A lone tyrosine sits near one end of the site considered here, a mostly helical surface where leucines and valines lie among charged and polar side chains. The target was subunit IIA of a PTS lactose/cellobiose transporter from Roseburia, and the binder was an 80-residue minibinder. Every structure was predicted, and every verdict on binding was computed from those models rather than measured.

Target sequence: MDHSEECMEMIANAGEAKTLALNALSLAGQGAFKEAEKVLQDSEDALNKAHAAHTKLLFCEAQEEDLKVTLLMMHAGDHLNSADTIKVLVEELIRVYKQTKKGEK

Starting binder: GKETKQERLMRIYRAQERQNVREALDLIFSVFKDLLDNSPDDSISDAAYEFEDKVMSSDDITLEEVLRLFREFVEKIREN

At the start, binder helix 1 ran from target M74 and D78, across a leucine-rich patch, to that tyrosine, Y97. Helix 3 lay against target T85, L89, E92, L93 and V96. Each mutant was built on, and compared with, the best design so far, called the reference.

L67→I + R71→V was disfavored by the calculation. Binder I67 still met target L89 and added T85, but valine could not replace the salt bridge from R71 to target E92. Binder F70 also left target V96. These losses probably outweighed the added packing.

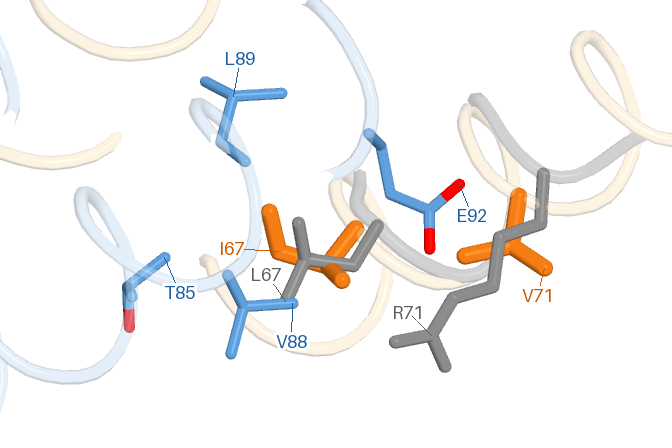
L67→I + R71→V near target T85, V88, L89 and E92, with old side chains gray, new ones orange and target residues blue. Throughout, dashed lines are the polar contacts of just the one model drawn; the text goes by what most predictions agree on, which may be fewer bonds.

With I28→V + D34→S, predicted affinity decreased. The smaller valine still reached target L89, while serine only grazed target Y97, which the aspartate had both rested against and hydrogen-bonded. Either shortening could have been responsible.

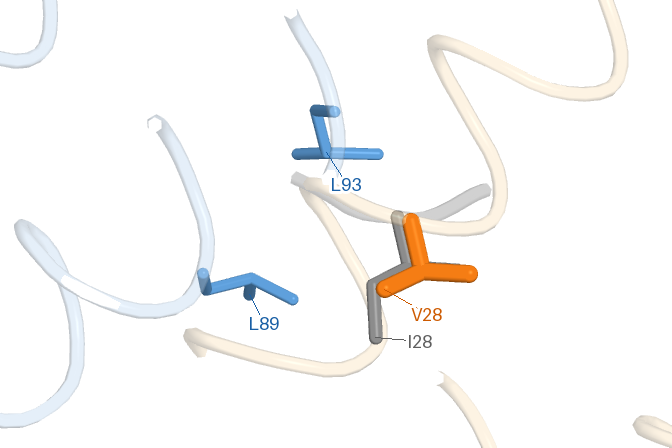
I28→V beside target L89 and L93.

L9→I + N20→Q + L35→R was predicted to be strongly deleterious. Binder I9 lost target M74, and Q20 lost the hydrogen bond to target D78. R35 hydrogen-bonded to target T100 but gave up V96 and Y97, suggesting that a long, charged side chain suited this greasy spot poorly. Binder D34 also separated from the tyrosine.

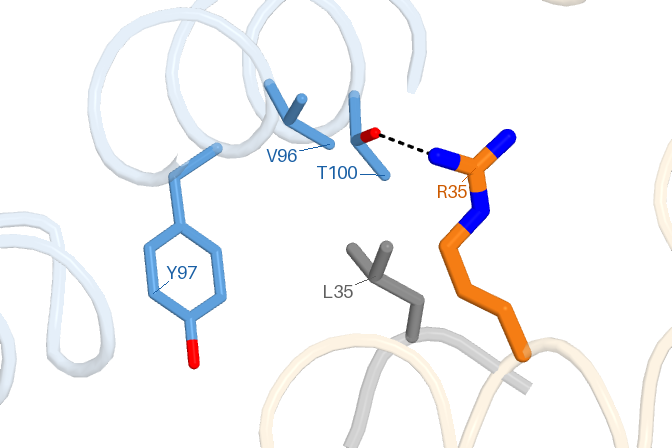
L35→R with target V96, Y97 and T100.

Q16→N + I77→A lowered predicted affinity. Binder N16 stayed against target D78, while alanine removed a faint contact with target V96 and Q99. Binder F70 lost target V96 and binder R78 gained target Q99, but these small changes offered no clear explanation.

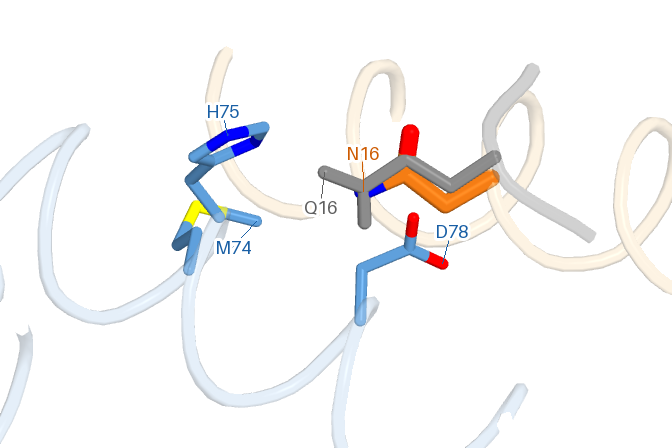
Q16→N near target M74, H75 and D78.

The calculation strongly disfavored E23→L + V31→I + R78→Q. No reliable binding arrangement emerged, so new contacts could not be read. Leucine removed the charge that had paired binder E23 with target K18, and isoleucine added bulk where V31 had nestled among target L25, L93 and Y97. Binder R78 had only brushed target Q99.

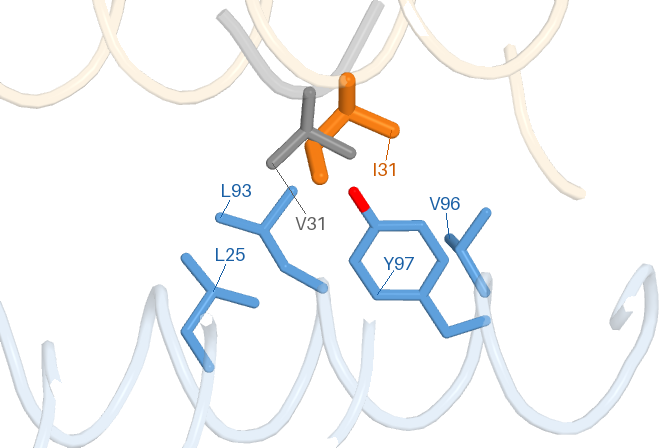
V31→I among target L25, L93, V96 and Y97.

For I28→L + V31→M, predicted affinity fell sharply, again without a trustworthy model of the complex. Binder I28 had rested on target L89, and both mutations replaced β-branched side chains facing the leucine patch. Like the preceding mutant, this one enlarged binder position 31, hinting at limited room there.

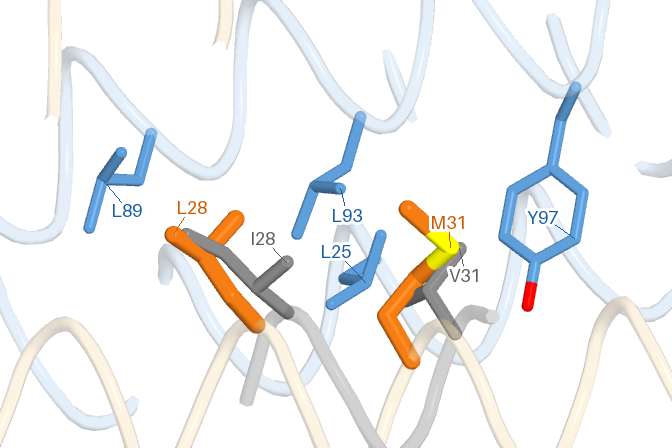
I28→L + V31→M with target L25, L89, L93 and Y97.

D34→G + F70→L was predicted to be neutral, and the reference stayed. Glycine abandoned target Y97, while binder L70 kept target E92 and L93 and exchanged V96 for L89. The hydrogen bond to the tyrosine was apparently dispensable here, perhaps offset by new packing of binder R71 and I77 against target E92 and Q99.

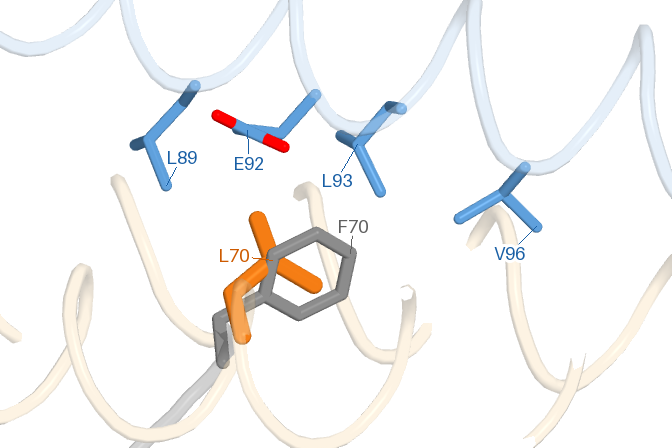
F70→L beside target L89, E92, L93 and V96.

L35→V + R71→Y was favored by the calculation and became the reference. Binder V35 kept target Y97 and T100 but released V96, and Y71 lay against target E92 in place of the salt bridge. Binder I77 settled against target Q99, adding a backbone hydrogen bond, and binder L27 traded target L89 for I86. The gain may have come from this resettling, with a broad aromatic ring covering the glutamate as the earlier valine at position 71 had not.

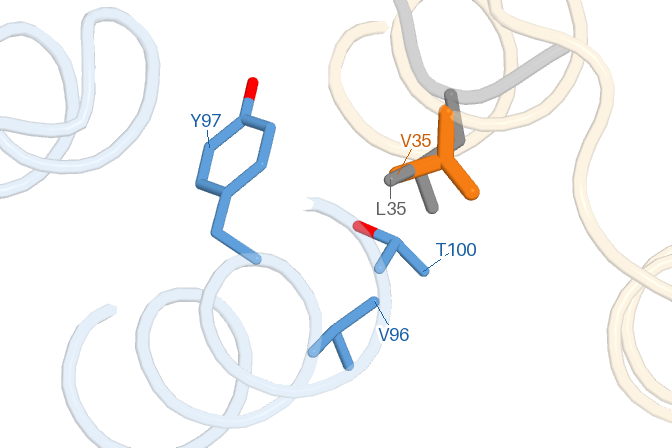
L35→V beside target V96, Y97 and T100.

Q16→A + V74→Y + I77→H caused a large decrease in predicted affinity. Binder Y74 reached target Q99, but H77 lost both the packing and the backbone hydrogen bond there. Binder A16 hardly reached target D78, N20 lost its bond to that aspartate, and L27 slipped from target L25 and L93 toward L89. Support thus seemed to weaken along much of the site.

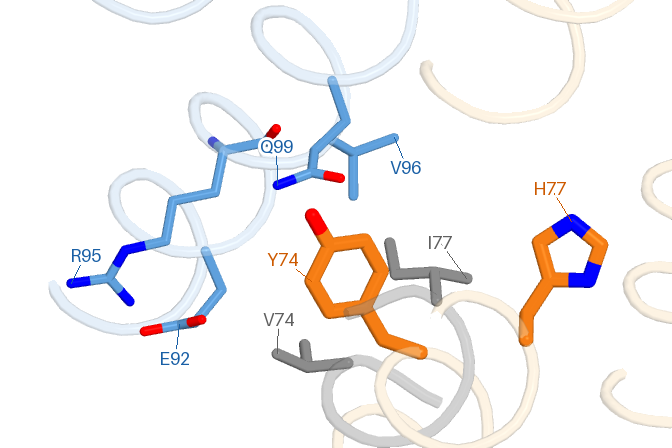
V74→Y + I77→H near target E92, R95, V96 and Q99.

Predicted affinity was essentially unchanged by Y13→L + N20→Q, which was not kept. Binder L13 met target M74 more closely than the tyrosine had, and Q20 preserved the hydrogen bond to target D78. Either amide could evidently serve as the donor in this setting.

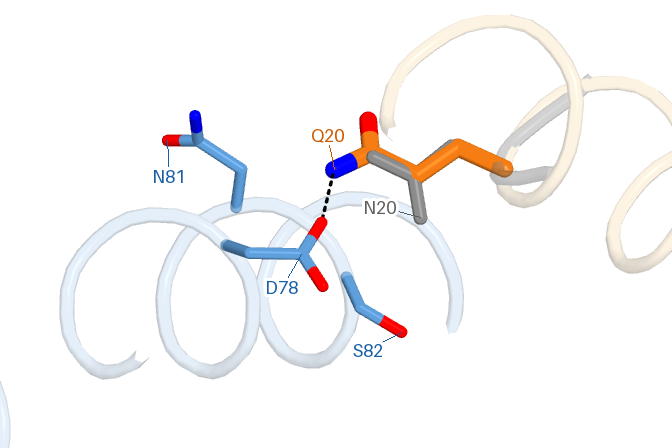
N20→Q near target D78, N81 and S82.

I28→T + P40→K + S45→A was strongly disfavored by the calculation. Binder positions 40 and 45 had no lasting target contact before or after, while T28 largely withdrew from target L89. Binder L67 lost that leucine too, and I77 lost its backbone bond to target Q99. A small polar side chain plausibly covered the leucine patch poorly, although replacing the loop proline could also have affected the fold.

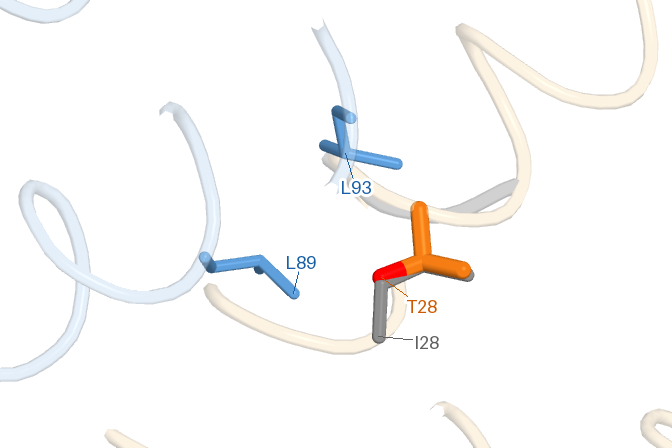
I28→T facing target L89 and L93.

With L9→I + Q19→R + A48→I, predicted affinity increased, and the reference took on all three mutations. Binder R19 formed a salt bridge with target D78, where glutamine had made no lasting contact. I9 held target M74 this time, joined by binder Y13. I48 stayed clear of the target, though binder I44 now reached target T100. The new charge pair was a plausible source of the gain, but it was not tested alone.

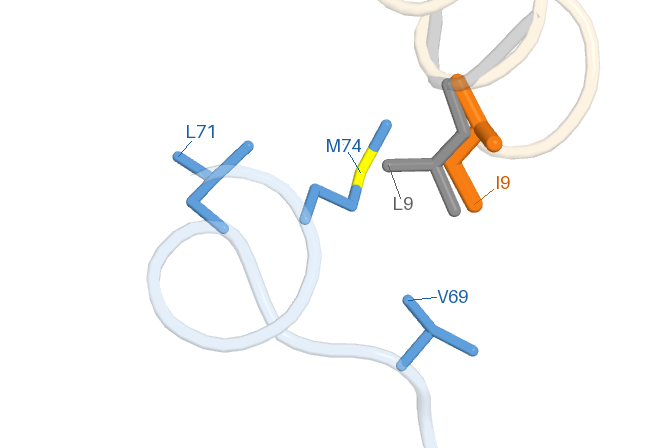
L9→I near target V69, L71 and M74.

M10→E + L67→M proved neutral in the calculation and was set aside. Binder position 10 remained off the interface, and methionine took over the contact with target L89, one flexible hydrophobic side chain apparently standing in for another.

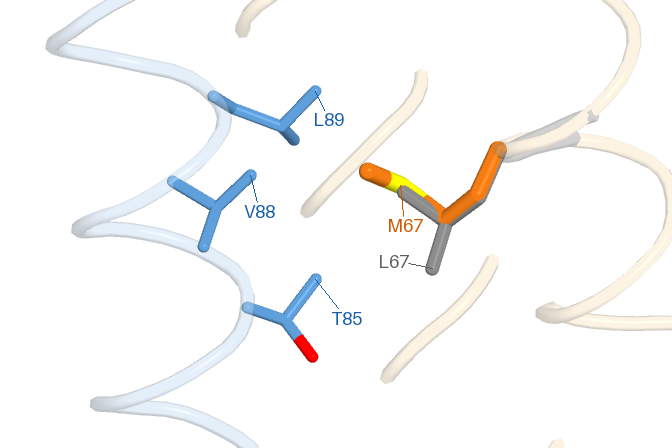
L67→M near target T85, V88 and L89.

V31→D + D34→W + F70→M was predicted to be highly deleterious, and the binder shifted on the target. D31 lost target L25 and L93 and only skimmed Y97, W34 found no stable partner, and binder L27 lost target L22, L25 and I86. M70 kept the phenylalanine's contacts. Placing a carboxylate against the leucine patch was the likeliest cause, since burying an unpaired charge is costly.

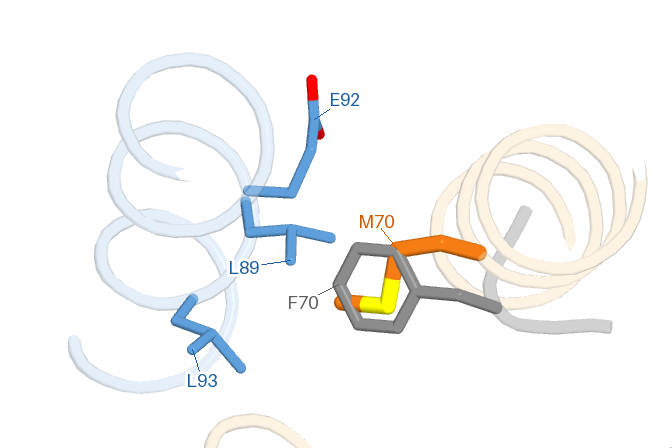
F70→M against target L89, E92 and L93.

K5→S + N20→Q left predicted affinity about the same, so the reference stood. Serine gave up only a marginal contact with target loop residues K68 and V69, and binder Q20 again hydrogen-bonded to target D78.

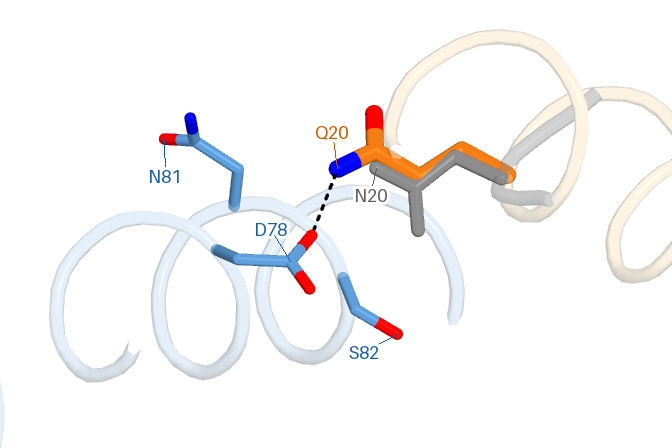
N20→Q with target D78, N81 and S82.

R19→L + F70→W sharply reduced predicted affinity. Leucine removed the salt bridge to target D78, and binder N20 lost its hydrogen bond there too. W70 hydrogen-bonded to target E92 and reached V96 instead of L89, but binder L67 and Y71 lost target L89 and E92, respectively. The bulky indole may have displaced its neighbors while the aspartate was left short of partners.

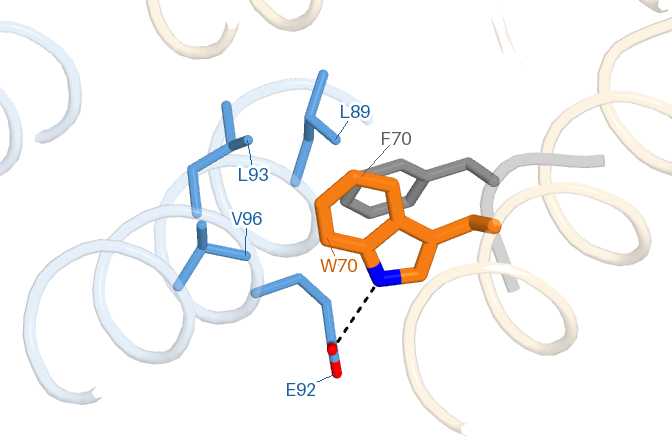
F70→W among target L89, E92, L93 and V96.

The best design therefore carried L9→I + Q19→R + L35→V + A48→I + R71→Y. It was strongly favored over the start by the calculation, with a confidently modelled interface.

Final binder: GKETKQERIMRIYRAQERRNVREALDLIFSVFKDVLDNSPDDSISDAIYEFEDKVMSSDDITLEEVLRLFYEFVEKIREN

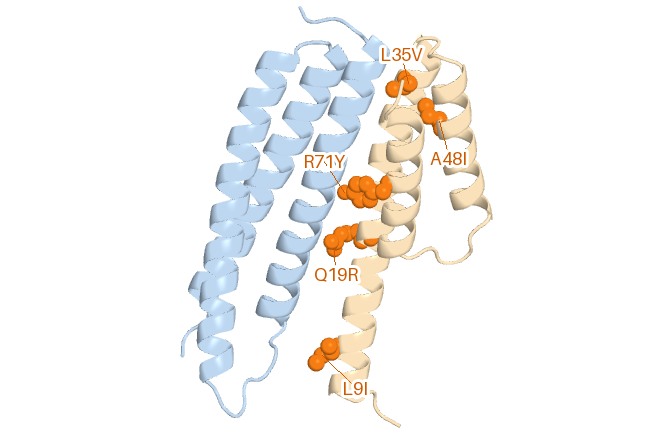
The final complex, with the target pale blue, the binder pale orange and side chains that differ from the start as orange spheres.

Because mutations were always combined, preferences at single positions remained inferences. Overall, the predictions favored a hydrophobic core of binder L27, I28 and V31 over target L22, L25, I86, L89 and L93, with leucine or methionine at binder position 67 and a hydrophobic residue no larger than phenylalanine at 70. At one end, they favored nonpolar cover for target M74 from binder positions 9, 12 and 13. Beside it, they favored binder Q16, R19 and an amide at 20 around target D78, with binder E23 paired to target K18. At the other end, they favored binder V35 against target Y97 and T100, Y71 over target E92, and I77 at target Q99. Changes to avoid, by the same predictions, were extra bulk or charge at binder position 31, a smaller or polar residue at 28, arginine at 35, and stripping target D78 of its polar partners.